The target was a glycoside hydrolase family 19 catalytic domain-containing protein from Culicinae.

Target sequence: MLTRKQLNDALAACGYSEVSSSLGTIIVNQINDMTNNSNEIAMFLAQVIHESGGFVHREEWNKGAGQSYVPYYGRGFIQLTHDYNYRAASLAIFGDERLVDEPNMVFDDLELSMRVSIWFWETIVRPKGGPRNNNFGLTTDAINGALEKPGSELARRRYQLYTNIARVFGIQNLAKEY

Starting minibinder: KLSPETRREIYTAIAQIGEYMVANGVDPRLATEMARSFKDLDGPLSEEIEKQAAKIADPAIRERYLASMRKFV

In silico complex, binder last:
Amino acid sequence: MLTRKQLNDALAACGYSEVSSSLGTIIVNQINDMTNNSNEIAMFLAQVIHESGGFVHREEWNKGAGQSYVPYYGRGFIQLTHDYNYRAASLAIFGDERLVDEPNMVFDDLELSMRVSIWFWETIVRPKGGPRNNNFGLTTDAINGALEKPGSELARRRYQLYTNIARVFGIQNLAKEY
Amino acid sequence: KLSPETRREIYTAIAQIGEYMVANGVDPRLATEMARSFKDLDGPLSEEIEKQAAKIADPAIRERYLASMRKFV
């Protein structure tokens, strides 16, 4: 299980400040609802910390101006993007399409910002096999594989965050970069 | 017309195919259109699944889509 101290240590290991007490509670509770696997937690934190600048950024630059997916531009800590993701996440979380009707909720509500990040991990990232195969690179591929190829500096940066977190968690069986 | 569970599962599959397109550098606009087509479906589910498959030009993506949807027919 993730502790608040471990969350703070993970953030510090990636060069970020602690989050607020209320946000820290949200993060710890939702991660622990998702998994008790410390290595998967380290992978998840690396990616979300990277995408959100340490759980700070929750909205795409310039609200996605010019992008074909507007108004469903990136919101939440993992940048939930596209009509189909807002619809699928809304049905999974609420049983209705409220996030399609009011996509700003994903930015406005910190609980929801985190909840869609968990949904995206469980639905899009985890099934690609990263945690199951102890292969961090498969999680990068699932999130931004079109732009961040194996061996690229962008992909390597995400792996560095993962290894920093895994080290402070005391994880012995480090995931492959692959 | 679709049960709540079936709707949820279909949209999960559409999201997975859309993100597969994005991860492979393919324009995911078709996944957005699919999501809208299933929203107001008033015909047989199997017919809509086949109709959407015909719009997918890439054979590998089409087969992945059909495999994920096969349980609904």

All structures and outcomes below were computed, so any statement about binding describes a predicted interface that no experiment has tested.

Round 1 made the mutation K39A in helix 2 of the binder. K39 had formed a salt bridge with target E97 while lying close to the positive charge of target R87. Predicted affinity rose, and the variant became the working design. A39 rested against R87, and binder Y11 gained contact with E97, including a hydrogen bond. Relieving the repulsion from R87 and letting Y11 engage E97 was probably worth more than the lysine's salt bridge.

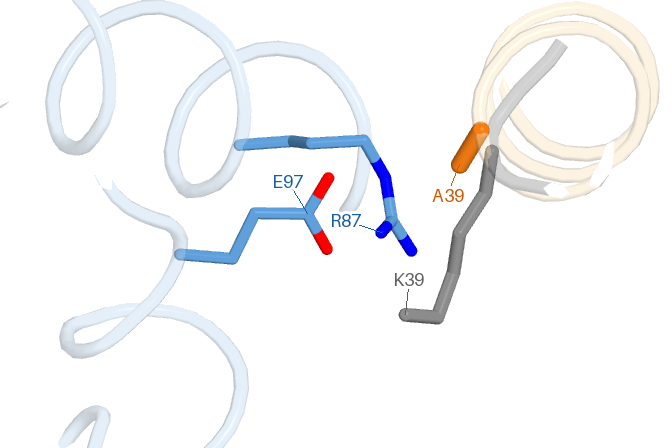
K39A beside target R87 and E97, with the old side chain in gray, the new one in orange and target residues in blue. Throughout, dashed lines are the polar contacts of just the one model drawn; the description keeps to bonds found in a majority of the models.

Round 2 tried P28K in helix 2, where the proline had lain against target Y84. The predicted effect was negative. K28 touched target H82 instead. Elsewhere, binder R7 paired with target E97 and binder A15 met Y84, but binder Y11 lost its contacts with target A88 and E97. A flexible lysine may have seated this end of the helix less firmly than the rigid proline, letting the binder shift.

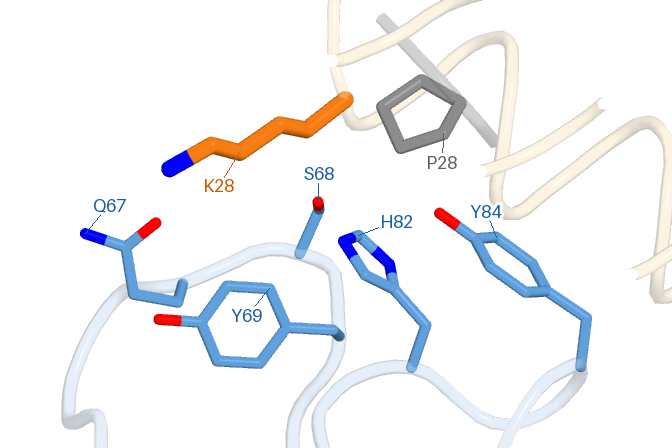
P28K with target Q67, S68, Y69, H82 and Y84.

Round 3 moved to helix 1 with R7S. In the working design, R7 leaned on target L91. Predicted affinity fell sharply. The variant could not be placed reliably on the target, so there were no new contacts to read. Serine was probably too short to cover L91 as the arginine's long side chain had, and it also removed a positive charge within reach of target E97.

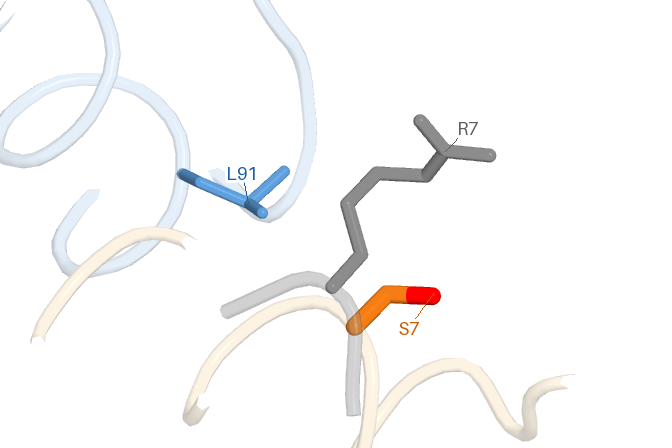
R7S overlaid on the working design's pose, next to target L91.

Round 4 tested A15L in helix 1. The alanine had only grazed target Y84, N85, A88, W119 and I124. This variant was expected to be a much weaker binder, and no dependable binding mode emerged. With so many neighbors around it, the alanine's light contacts may have reflected a tight space where a methyl group fitted and a branched leucine did not.

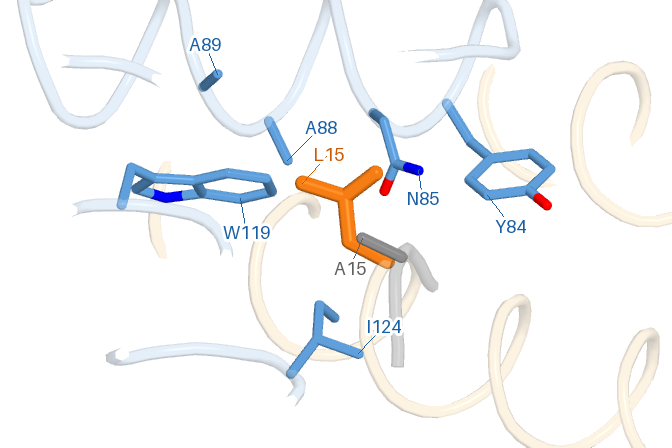
A15L superimposed on the working design's pose, among target Y84, N85, A88, A89, W119 and I124.

Round 5 made A15Y, replacing the same alanine that brushed target Y84, W119 and their neighbors. The modelled interface deteriorated severely, leaving the binder's position uncertain. Nearby aromatic residues were evidently not enough to make a ring welcome. Taken with the leucine result, this suggested that a bulky side chain here kept helix 1 from settling onto the target.

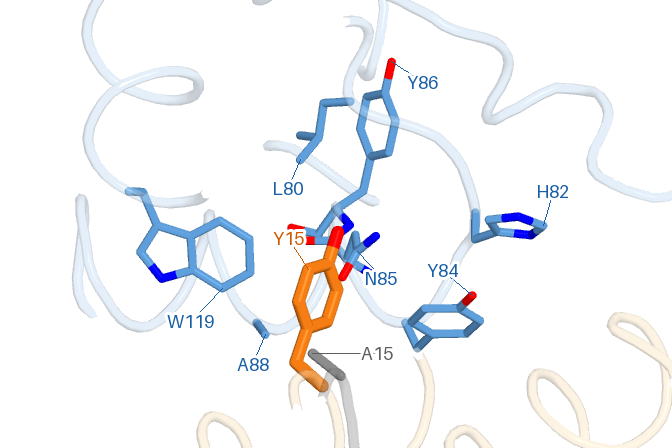
A15Y laid over the working design's pose, with surrounding target residues including H82, Y84, N85, A88 and W119.

Round 6 introduced P4A near the start of helix 1, where the proline had made only glancing contact with target L91. Predicted affinity was essentially unchanged, and the working design kept P4. The alanine skimmed L91 just as lightly. This position seemed to lie at the margin of the interface, where neither side chain contributed much.

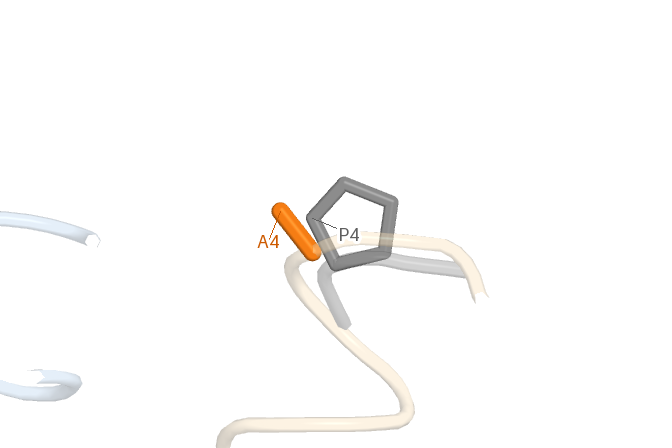
P4A on the binder, with no target residue near enough to be drawn.

Round 7 examined Y11V in helix 1. The tyrosine had lain across target R87, A88, L91 and E97 and formed a hydrogen bond with E97. The predicted effect was strongly negative, and no trustworthy complex was obtained. A short, branched valine presumably could not span the surface covered by the ring, and its side chain had no way to make the hydrogen bond.

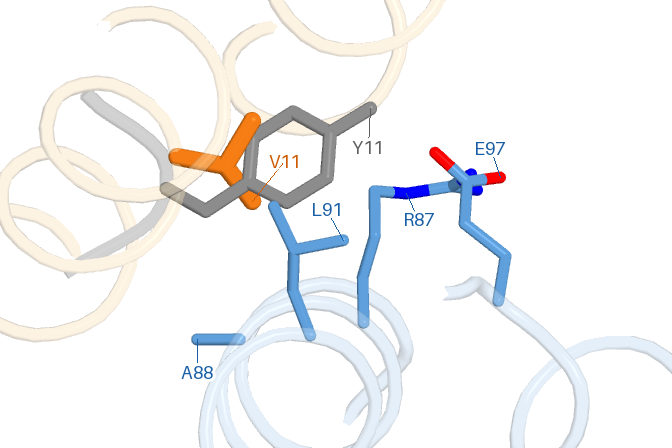
Y11V overlaid on the working design's pose, facing target R87, A88, L91 and E97.

Round 8 reversed a charge in helix 2 with R36D. The arginine had formed a salt bridge with target D83 while sitting near the like charge of target R87. Predicted affinity fell. D36 paired with R87 but now lay near the negative D83, exchanging one repulsion for another. Binder T32 gained a hydrogen bond to D83, and binder R7 a salt bridge to target E97. However, binder Y11 let go of E97, and the backbone of binder G18 lost its hydrogen bond to target Y84. The original pairing with D83 probably held the binder in a better position.

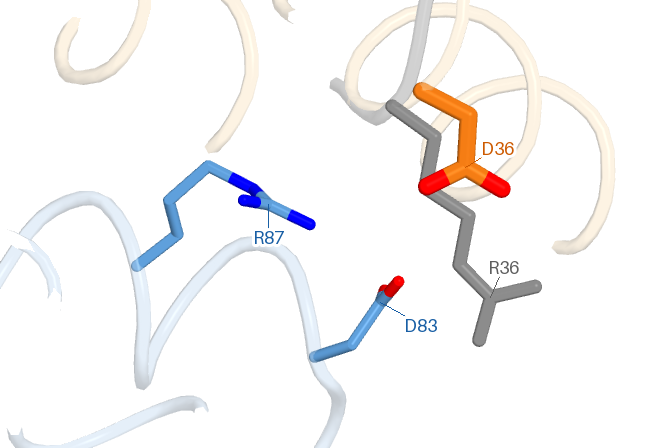
R36D with target D83 and R87.

Round 9 made E19R in helix 1. The glutamate had hydrogen-bonded to target Y84 and N85, fitting against both and against target F120 and I124. The modelled interface deteriorated greatly, and the binder had no well-defined placement. Arginine is longer, oppositely charged and a hydrogen-bond donor, so it probably matched neither the space nor the polar partners that had suited the carboxylate.

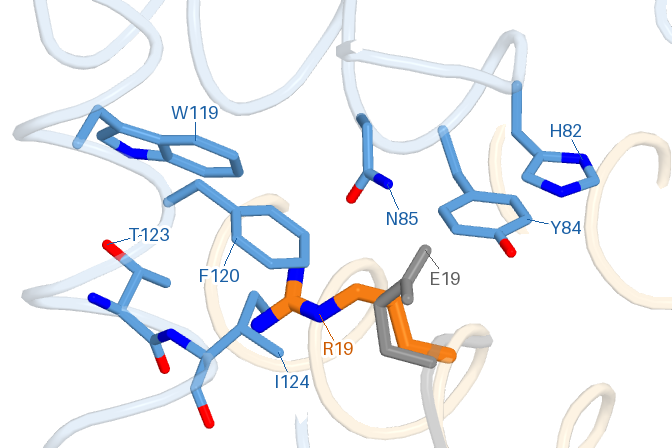
E19R superimposed on the working design's pose, with target residues including Y84, N85, F120 and I124.

Round 10 tried G18V, one position earlier in helix 1. The glycine's backbone had made a hydrogen bond to target Y84. A far weaker binder was predicted, with no reliable bound arrangement. Valine offered the same backbone groups, so the likely difficulty was its side chain, which may have blocked the close approach of Y84 or crowded the binder's own helices.

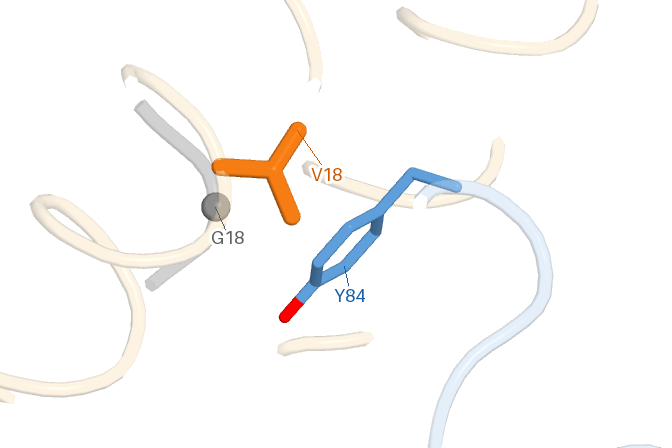
G18V laid over the working design's pose, beside target Y84.

Round 11 tested A31L in helix 2, where the alanine had sat against target Y84. Predicted affinity fell steeply. L31 still touched Y84, and new contacts joined binder R7 to target E97, binder A15 to target W119 and binder P28 to target H82. Meanwhile, binder Y11 lost its hold on E97, and the hydrogen bond from binder G18 to Y84 disappeared. The longer side chain may have wedged the binder out of position, although the contact changes alone did not explain so large a drop.

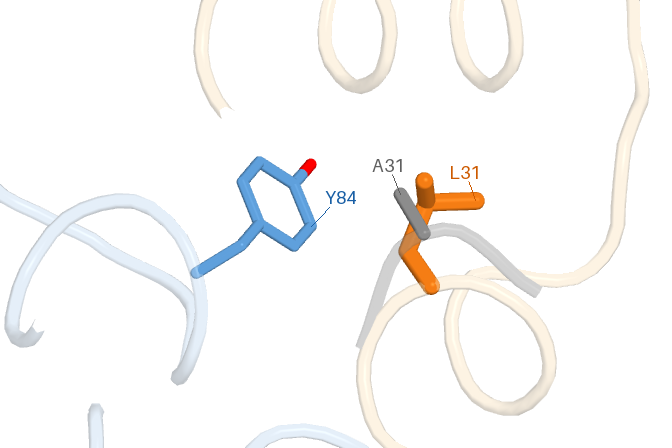
A31L next to target Y84.

Round 12 returned to the binder arginine that rested on target L91, this time with R7M. The predicted effect was large and negative, and the complex could not be modelled with confidence. Methionine is long and hydrophobic enough to cover a leucine, so length alone seemed not to explain the earlier serine result. Both replacements removed the charged guanidinium group, which may have mattered near target E97 even without a steady salt bridge in the working design.

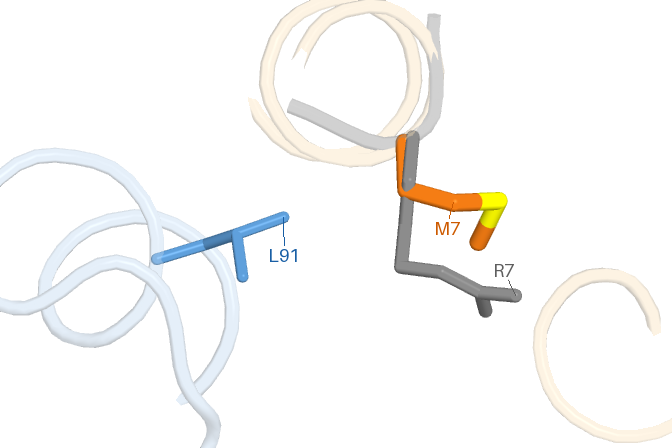
R7M overlaid on the working design's pose, with target L91.

Round 13 made Y11M, replacing the ring that covered target R87, A88 and L91 and the hydroxyl that bonded to target E97. The variant was expected to bind much more weakly, and its location on the target was unresolved. Neither a flexible hydrophobic chain nor the compact valine had substituted for tyrosine. The site probably favored the flat ring, its hydroxyl or both, which these mutations could not distinguish.

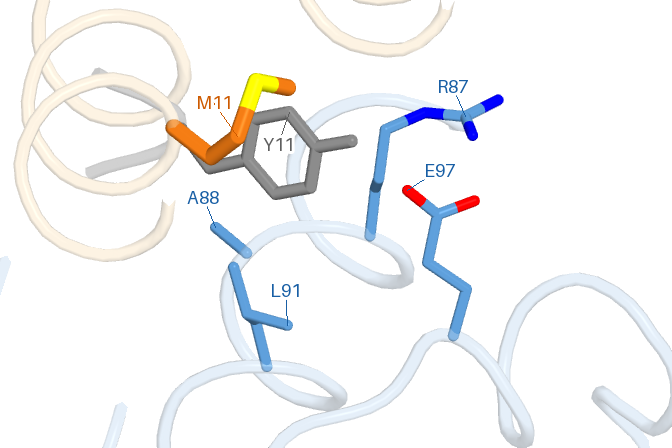
Y11M superimposed on the working design's pose, near target R87, A88, L91 and E97.

Round 14 tested E19N at the glutamate that bonded to target Y84 and N85 and nestled against target F120 and I124. Predicted affinity dropped a long way, and no convincing pose was found. Asparagine can form hydrogen bonds, but it is shorter than glutamate and neutral. Alongside the arginine result, this suggested that polarity was insufficient and that the site depended on glutamate's particular reach, its carboxylate or both.

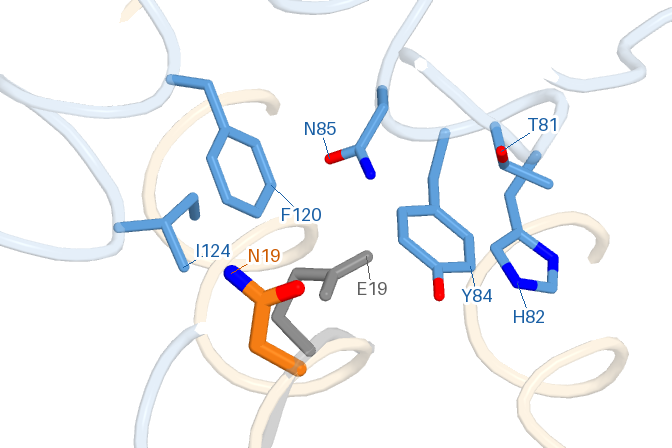
E19N laid over the working design's pose, among target T81, H82, Y84, N85, F120 and I124.

Round 15 introduced R36E, again replacing the arginine that paired with target D83 close to target R87. The modelled interface deteriorated. E36 made no persistent contact with the target. Binder R7 gained a salt bridge to target E97, but binder Y11 lost its contacts there, and binder A35 came away from target Y84. Both acidic replacements had given up the pairing with D83, which appeared to be worth the cost of placing a positive charge near R87.

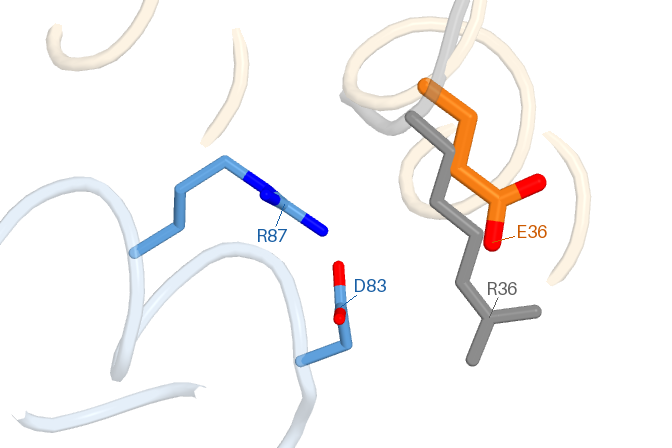
R36E shown with target D83 and R87.

Round 16 made A31P at the helix 2 alanine that touched target Y84. The modelled interface improved, and the mutation joined K39A in the working design. P31 kept the contact with Y84, binder A15 closed onto the same tyrosine, and binder P28 moved from Y84 to target H82. The backbone hydrogen bonds from binder G18 to Y84 and from binder A23 to target A146 were lost. Unlike leucine, proline adds little reach, and it is often tolerated near the start of a helix. Its compact ring may have fitted Y84 more snugly or stiffened this segment enough to offset the lost bonds.

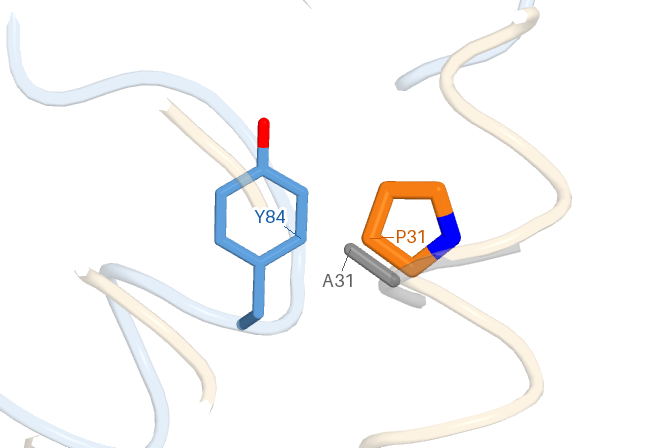
A31P beside target Y84.

The best design overall carried K39A and A31P and was expected to be a far stronger binder than the starting design, with a confidently predicted interface.

Final design: KLSPETRREIYTAIAQIGEYMVANGVDPRLPTEMARSFADLDGPLSEEIEKQAAKIADPAIRERYLASMRKFV

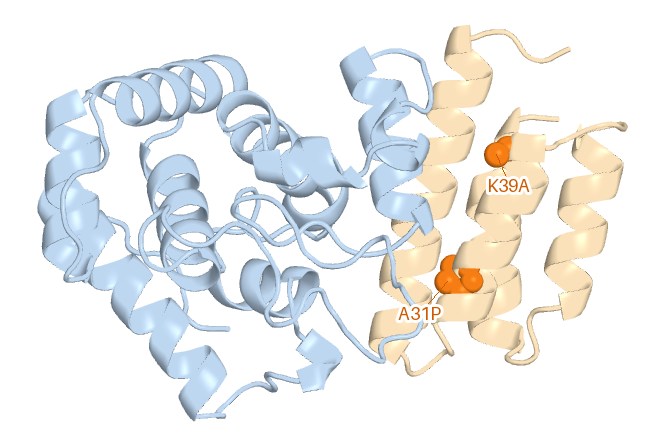
The final complex, with the target in pale blue, the binder in pale orange and the side chains changed by A31P and K39A as orange spheres.

The predictions favored a binder that surrounded target Y84 with compact residues: alanine at binder position 15, glycine at 18, and proline at 28 and 31, with P28 ending up against neighboring target H82. Beside these, they favored glutamate at binder position 19, hydrogen-bonded to target N85 and lying against Y84, F120 and I124. On the target patch formed by R87, A88, L91 and E97, they favored tyrosine at binder position 11 and arginine at 7. Binder R8, Q16, T32 and A35 also touched the target but were never varied, while position 4 tolerated alanine.

Near target R87, the preferred charge depended on position. Arginine at binder position 36 was worth keeping, apparently for its salt bridge to target D83, whereas a small neutral residue did better than lysine at 39. The changes to avoid, according to the predictions, were bulky side chains at binder positions 15, 18 and 31, lysine at 28, an acid at 36, and replacements for R7, Y11 or E19 that kept only their general polar or hydrophobic character.